The target was a DUF4476 domain-containing protein from Rotaria, possibly a single domain of it.

Target sequence: MNSSMFDYLVRTVKKNNCPIYQMETIQVAIGAAGQVSGSQVAQLLKSVSTDDDKLELAKMAYGYAVDPASYATIVGETFSSSYTKAVLNAYIQRHW

Starting minibinder sequence: SKSYLAIYYYLIFRKARKNAKIKPPPKNFTREDLREYLKYLSPEAFLEVLKEMDEFMEREEKQ

Here is the predicted structure of the unmutated complex.
């Protein structure tokens, strides 16, 4: 994702804690950029409160990831539960 | 709970239409519907959309 767009997106989702707004804004922006790194996704997920919402975003963003080999490790560190990390790993194996 | 998608769709459509002759959006928008319009936006144009959405959210909070 372009650095200017990414910086603005990070500030926007930190500023507004409405989960629906955060989720939709992140997904629209990733779609507009066409590509995203695992580190960019991990930073965006820090503003998302629940593992369920983080996982939904992580699954969607994987299709845009420029670093698919390291993606699960990098993004998985944002989860509160090892269960959610395992679910993401299983998702990625099915879509590899 | 899709109110923000409808606003994104409207803002994106306005920007995209300036650069191409495209059909107006359907009444029931999805994220997939938005992808058709995103093809016509530069990163700078989409950043303007984010700023306009941010301003809209601020006005909503003041009401």
């Amino acid at each position: 994702m372009n650095s200017s767009m990414f910086d603005y997106l990070v500030r926007t989702v930190k500023k507004n804690n409405c989960p629906i707004y955060q989720m939709e804004t992140i997904q629209v922006a990733i779609g507009a950029a066409g590509q995203v790194s695992g580190s960019q996704v991990a930073q965006l997920l820090k503003s998302v409160s629940t593992d369920d919402d983080k996982l939904e975003l992580a699954k969607m963003a994987y299709g845009y990831a420029v670093d698919p080999a390291s993606y699960a490790t990098i993004v998985g560190e944002t989860f509160s539960s090892s269960y959610t990390k395992a679910v993401l790993n299983a998702y990625i194996q099915r879509h590899w | 709970s899709k109110s923000y998608l409808a606003i994104y769709y409207y803002l994106i459509f306005r920007k995209a239409r300036k650069n191409a002759k495209i059909k107006p959006p359907p009444k029931n928008f999805t994220r997939e519907d938005l992808r058709e319009y995103l093809k016509y936006l530069s990163p700078e144009a989409f950043l303007e959309v984010l700023k306009e959405m941010d301003e809209f959210m601020e006005r909503e909070e003041k009401q």

Binding was never measured, and every structure and outcome described here was computed by a predictive model.

## Mutant 1: p.Arg35Lys

In the starting design, which served as the first baseline, Arg35 on the binder's second helix lay against target Tyr64 and formed a hydrogen bond with it. The predicted call on p.Arg35Lys was that it did essentially nothing to binding, and the baseline stood.

Lysine kept the positive charge but only grazed Tyr64. Since the hydrogen bond disappeared at no evident cost, it had probably contributed little.

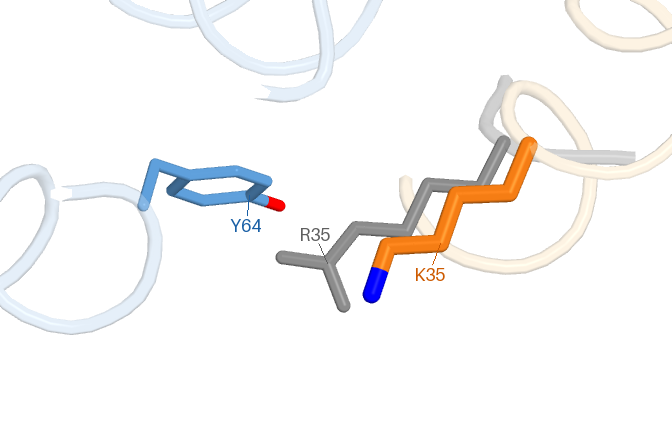
The p.Arg35Lys mutation beside target Tyr64, with the old side chain in gray, the new one in orange and the target in blue. Here and below, any dashes link polar atoms that lie close in one sampled model; the text counts only contacts that most of the models share.

## Mutant 2: p.Tyr4Asp

Tyr4, on the binder's first helix, rested against target Ile20 and Tyr21. For binding to the target, p.Tyr4Asp was predicted to be harmful, and it was not kept.

Asp4 formed a hydrogen bond with target Asn16, and the binder shifted. Binder Arg31 traded its hydrogen bond to target Gln27 for a salt bridge with target Glu24, while binder Leu5 came away from Glu24 and binder Tyr8 lost its hydrogen bond to target Thr25. A small, charged carboxylate was presumably a poor substitute for a ring covering a largely nonpolar patch.

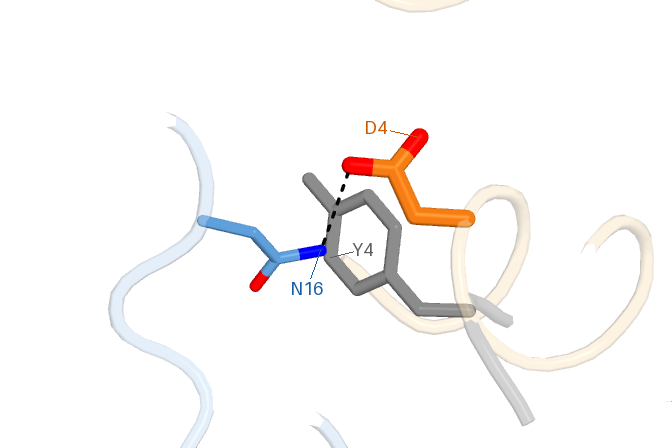
The p.Tyr4Asp mutation near target Asn16, with the old binder laid onto the new pose.

## Mutant 3: p.Met53Ile and p.Met57Tyr

Met53 and Met57 sat a turn apart on the binder's third helix, both touching target Tyr21. The binding call for p.Met53Ile with p.Met57Tyr was a large predicted loss, leaving the baseline unchanged.

The mutant could not be placed reliably on the target. Methionine is flexible and can mold itself around an aromatic ring, which branched isoleucine and bulky tyrosine may have been unable to do. Their separate effects could not be told apart.

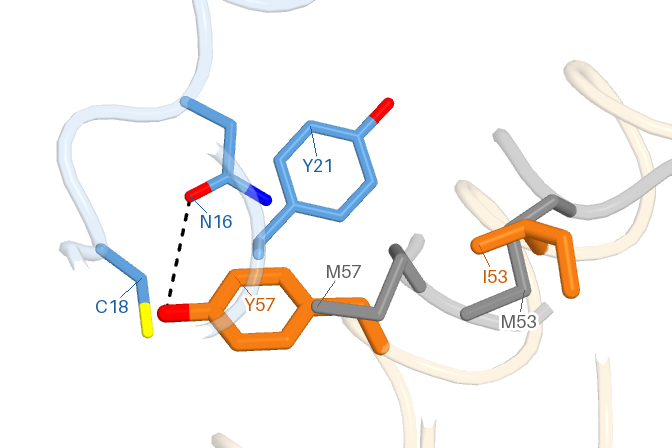
The p.Met53Ile and p.Met57Tyr mutations with target Asn16, Cys18 and Tyr21.

## Mutant 4: p.Glu58Asp

Glu58, farther along the binder's third helix, formed a salt bridge with target Lys15. The prediction for p.Glu58Asp was that it sharply reduced binding, and it was set aside.

Asp58 still paired with Lys15, but the binder sat differently. Its Tyr4 moved from target Ile20 and Tyr21 to Asn16, and its Leu5 left target Glu24 to take the vacated place. Reaching the lysine with a side chain one methylene shorter may have pulled the binder out of register.

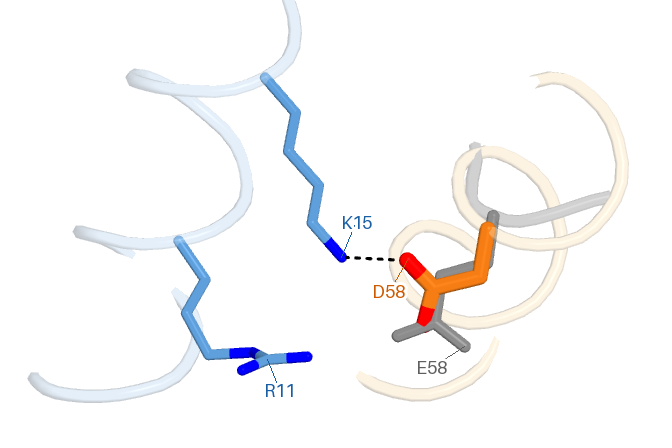
The p.Glu58Asp mutation with target Arg11 and Lys15, the old binder laid onto the new pose.

## Mutant 5: p.Arg31Ile and p.Arg35Val

On the binder's second helix, Arg31 leaned on target Gln27 and Arg35 on target Tyr64, each with a hydrogen bond. For binding to the target, p.Arg31Ile with p.Arg35Val was predicted to be beneficial, and this mutant became the baseline.

Ile31 kept a packing contact with Gln27, whereas Val35 scarcely reached Tyr64. Both hydrogen bonds were gone. Compact nonpolar side chains may have settled here more easily than long arginines, which are costly to immobilize and strip of water, although the gain could not be assigned to either mutation alone.

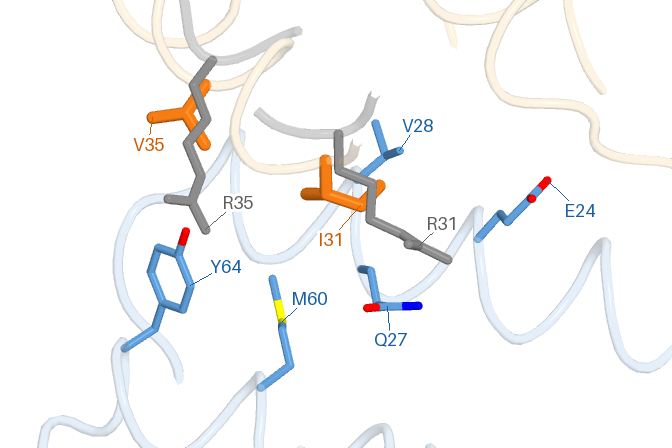
The p.Arg31Ile and p.Arg35Val mutations with target Glu24, Gln27, Val28, Met60 and Tyr64.

## Mutant 6: p.Tyr4Asp

In the new baseline, binder Tyr4 covered target Ile20 and Tyr21 and made a backbone hydrogen bond to target Glu24. The binding call for p.Tyr4Asp in this setting was a large predicted loss, and tyrosine stayed.

No dependable pose emerged. The shifted arrangement of mutant 2 had included a salt bridge from binder Arg31, which Ile31 could not supply, and this might explain why removing the ring now cost more.

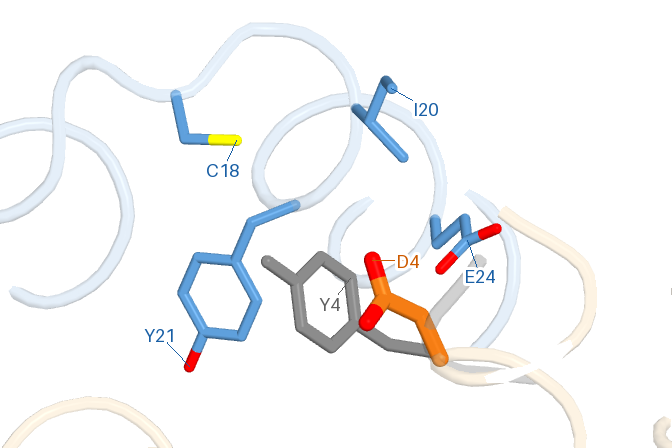
The p.Tyr4Asp mutation with target Cys18, Ile20, Tyr21 and Glu24.

## Mutant 7: p.Met53Phe

Binder Met53 lay against the ring of target Tyr21. The predicted call on p.Met53Phe was that it greatly weakened binding, so the baseline held.

Phe53 still touched Tyr21, but binder Met57 no longer did, and binder Asp54 lost its salt bridge with target Lys15. The rigid ring probably held this stretch of the third helix away from the target. As mutant 3 had hinted, a hydrophobic side chain here seemed also to need a suitable shape.

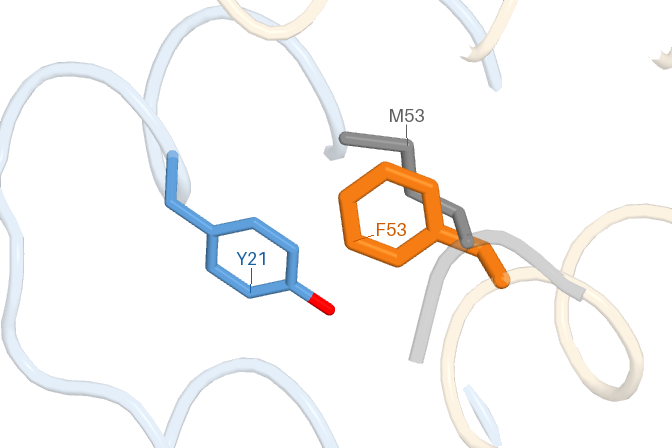
The p.Met53Phe mutation beside target Tyr21.

## Mutant 8: p.Phe46Met and p.Leu50Asn

On the binder's third helix, Phe46 nestled among target Met5, Val28, Ala29 and Ala32, and Leu50 touched target Tyr8. For binding to the target, p.Phe46Met with p.Leu50Asn was predicted to be very harmful, and neither mutation was retained.

The binder's position became uncertain. Removing an aromatic ring while putting a polar amide next to it plausibly undermined the hydrophobic center of the interface, but this mutant alone did not show which change mattered more.

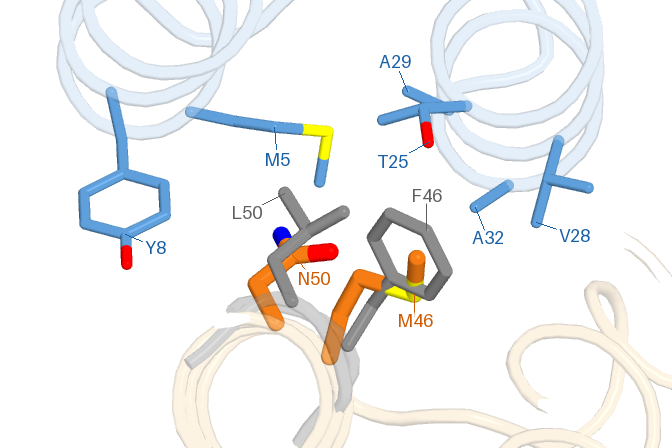
The p.Phe46Met and p.Leu50Asn mutations laid onto the earlier pose, with target Met5, Tyr8, Thr25, Val28, Ala29 and Ala32.

## Mutant 9: p.Ile31His

Binder Ile31, introduced in mutant 5, rested on target Gln27. The binding call for p.Ile31His was a predicted loss, and isoleucine remained.

His31 made no consistent contact with the target. Its flat, polar ring was apparently less able to lie against the glutamine than an aliphatic side chain.

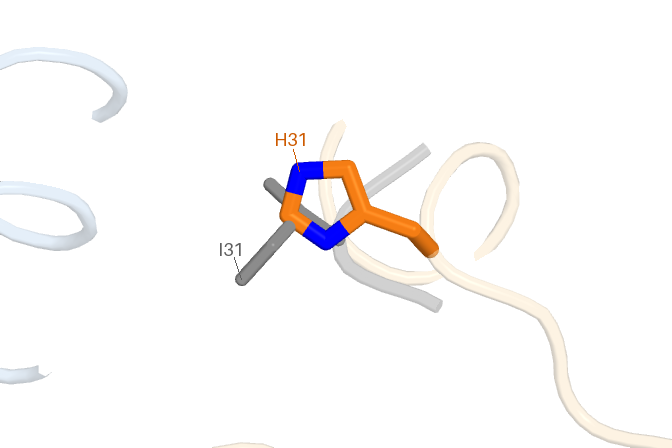
The p.Ile31His mutation, with the old binder laid onto the new pose and no target residue near enough to draw.

## Mutant 10: p.Leu50Tyr

Binder Leu50 met target Tyr8 from the third helix. The prediction for p.Leu50Tyr was that it strongly reduced binding, and the baseline was kept.

Tyr50 actually reached more of the target, touching Tyr8, Leu9, Thr25 and Ala29 and forming a hydrogen bond with the Thr25 backbone. These contacts did not account for the loss. One possibility was that a large ring with a polar hydroxyl fitted poorly in a space suited to leucine.

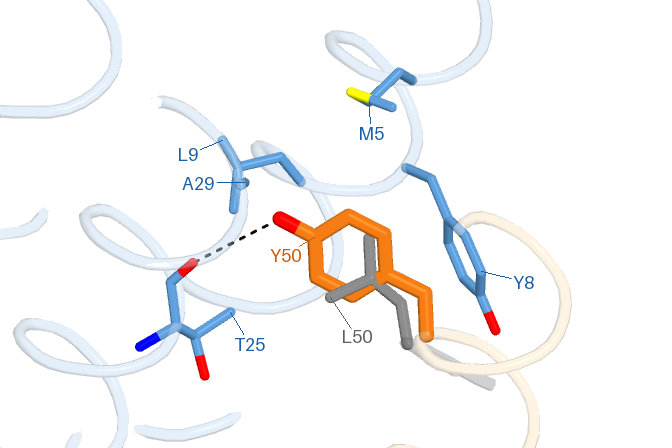
The p.Leu50Tyr mutation with target Met5, Tyr8, Leu9, Thr25 and Ala29.

## Mutant 11: p.Asp54Trp

Asp54, on the binder's third helix, made a hydrogen bond to target Tyr8 and a salt bridge with target Lys15. For binding to the target, p.Asp54Trp was predicted to be inconsequential, and it was not adopted.

Trp54 spread across target Thr12, Lys15 and Asn16. The aspartate's polar bonds vanished, as did the salt bridge from binder Glu58 to Lys15. Packing by the broad indole ring may have made up the difference, which suggested that charge pairing with Lys15 was replaceable.

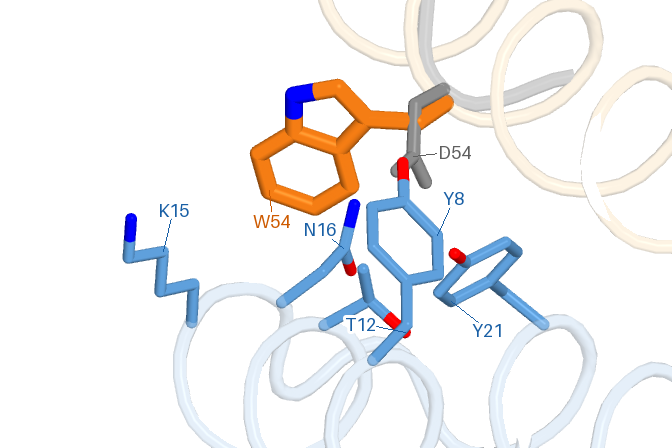
The p.Asp54Trp mutation with target Tyr8, Thr12, Lys15, Asn16 and Tyr21.

## Mutant 12: p.Tyr9Arg

Tyr9, on the binder's first helix, had no lasting contact with the target. The binding call for p.Tyr9Arg was a predicted gain, and the mutant became the baseline.

Arg9 did not engage the target either, so its contacts offered no explanation. Arginine favors helices and is readily solvated, and it may have acted indirectly by steadying the binder's own fold.

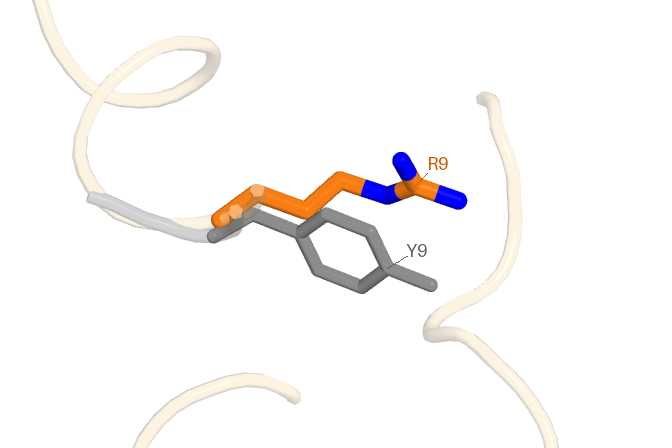
The p.Tyr9Arg mutation, with no target residue near enough to draw.

## Mutant 13: p.Tyr4Asp and p.Leu47Ala

Binder Tyr4 now touched target Cys18 as well as Ile20 and Tyr21, and kept its backbone hydrogen bond to target Glu24. Leu47, on the binder's third helix, lay against target Tyr8. The predicted call on p.Tyr4Asp with p.Leu47Ala was that they severely reduced binding, and both were discarded.

No trustworthy placement was found. Because p.Tyr4Asp alone had done the same to the previous baseline, it could have been the sole cause, and the value of Leu47 remained unresolved.

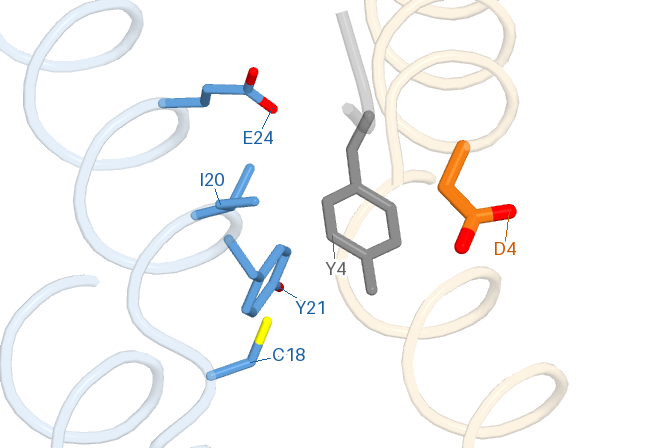
The p.Tyr4Asp mutation laid onto the earlier pose, with target Cys18, Ile20, Tyr21 and Glu24.

## Mutant 14: p.Phe46Met

Binder Phe46 occupied the nonpolar patch formed by target Met5, Val28, Ala29 and Ala32. For binding to the target, p.Phe46Met on its own was predicted to be harmful, and phenylalanine stayed.

Met46 reached Met5 and Ala32 but lost Val28 and Ala29. A slender, mobile chain probably covered the patch less fully and less steadily than a ring. The milder outcome also implied that p.Leu50Asn had added to the damage in mutant 8, although the baselines differed.

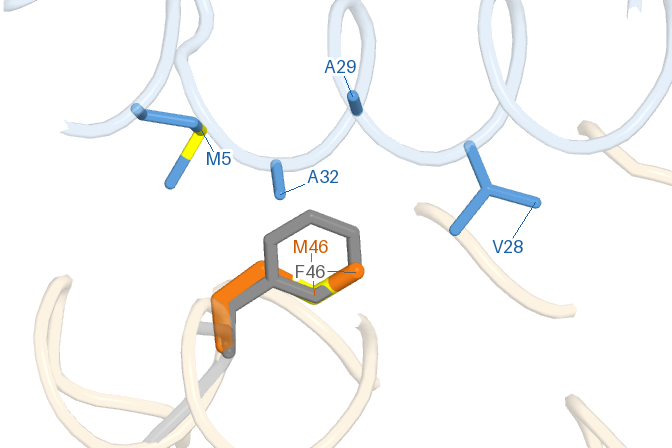
The p.Phe46Met mutation with target Met5, Val28, Ala29 and Ala32.

## Mutant 15: p.Ile31Ser and p.Phe46Met

Binder Ile31 sat on target Gln27, and binder Phe46 among target Met5, Val28, Ala29 and Ala32. The binding call for p.Ile31Ser with p.Phe46Met was a large predicted loss, and the baseline stood.

Ser31 held no stable contact. Met46 touched the same residues as phenylalanine had, but within a shifted pose. Binder Tyr4 slid from target Ile20 and Tyr21 to Asn16, binder Leu5 took its place, and binder Ser3 lost a hydrogen bond to target Glu24. Since p.Phe46Met alone had cost less, the small, polar serine likely deepened the loss by removing support at Gln27.

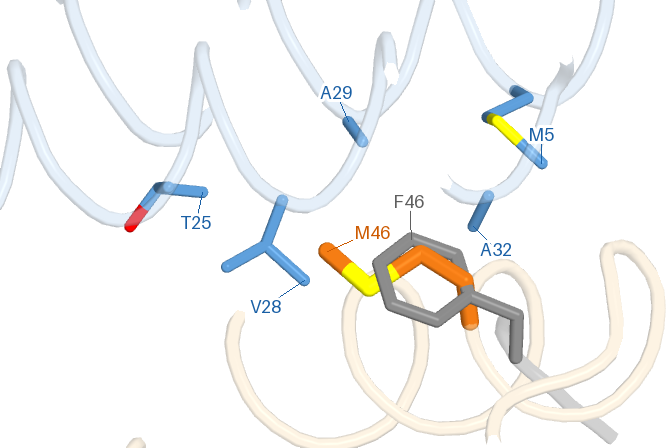
The p.Phe46Met mutation with target Met5, Thr25, Val28, Ala29 and Ala32.

## Mutant 16: p.Tyr4Asp and p.Tyr8Leu

On the binder's first helix, Tyr4 engaged target Cys18, Ile20, Tyr21 and Glu24, while Tyr8 lay across target Thr25 and Val28, with a hydrogen bond to Thr25. The prediction for p.Tyr4Asp with p.Tyr8Leu was that they greatly weakened binding, and neither was carried forward.

The pose was again unreliable. Leucine lacked the hydroxyl needed for the hydrogen bond to Thr25, but its effect could not be separated from that of p.Tyr4Asp.

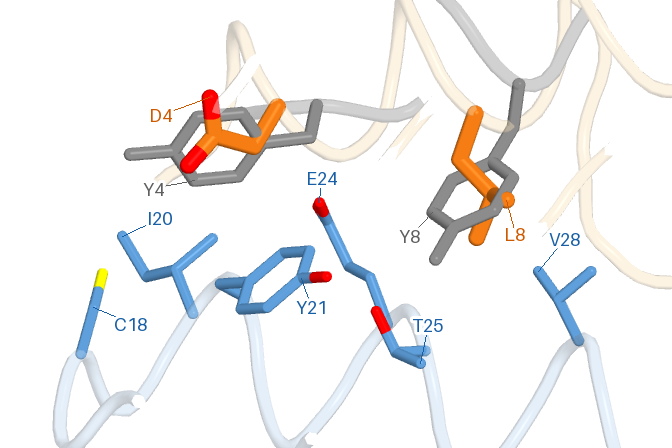
The p.Tyr4Asp and p.Tyr8Leu mutations laid onto the earlier pose, with target Cys18, Ile20, Tyr21, Glu24, Thr25 and Val28.

## What the target wanted from a binder

The best design was mutant 12, which carried p.Tyr9Arg, p.Arg31Ile and p.Arg35Val. It was predicted to bind far better than the starting design, and its interface was modelled with confidence.

Final minibinder sequence: SKSYLAIYRYLIFRKARKNAKIKPPPKNFTIEDLVEYLKYLSPEAFLEVLKEMDEFMEREEKQ

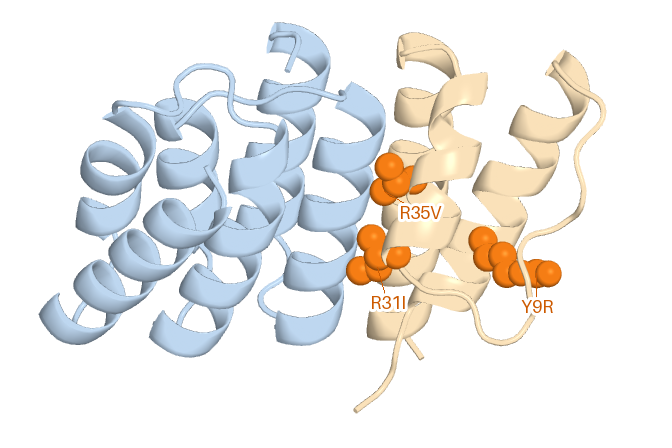
The whole final complex, with the target in pale blue, the binder in pale orange and the side chains that differ from the start as orange spheres.

The predictions favored close nonpolar packing along the target's helices. Aromatic side chains suited binder position 4, where tyrosine covered target Cys18, Ile20 and Tyr21, and position 46, where phenylalanine covered target Met5, Val28, Ala29 and Ala32. Leucine suited binder position 50 beside target Tyr8, and flexible methionine suited position 53 beside target Tyr21. Binder Tyr8, Leu38, Leu47 and Met57 also lined the interface, though none was tested alone.

On the binder's second helix, the predictions preferred Ile31 and Val35, which ended up against target Gln27 and Gly31 respectively, to the original pair of arginines. Near target Lys15, they preferred glutamate to aspartate at binder position 58 and accepted either aspartate or tryptophan at 54. Away from the target, they favored arginine over tyrosine at binder position 9, for unclear reasons.

The changes to avoid, according to the predictions, were aspartate at binder position 4, methionine at 46, histidine and probably serine at 31, and bulky rings at 50 or 53. Keeping a salt bridge or adding a hydrogen bond was no guarantee of a favorable prediction, and the size and shape of a side chain often appeared to matter more.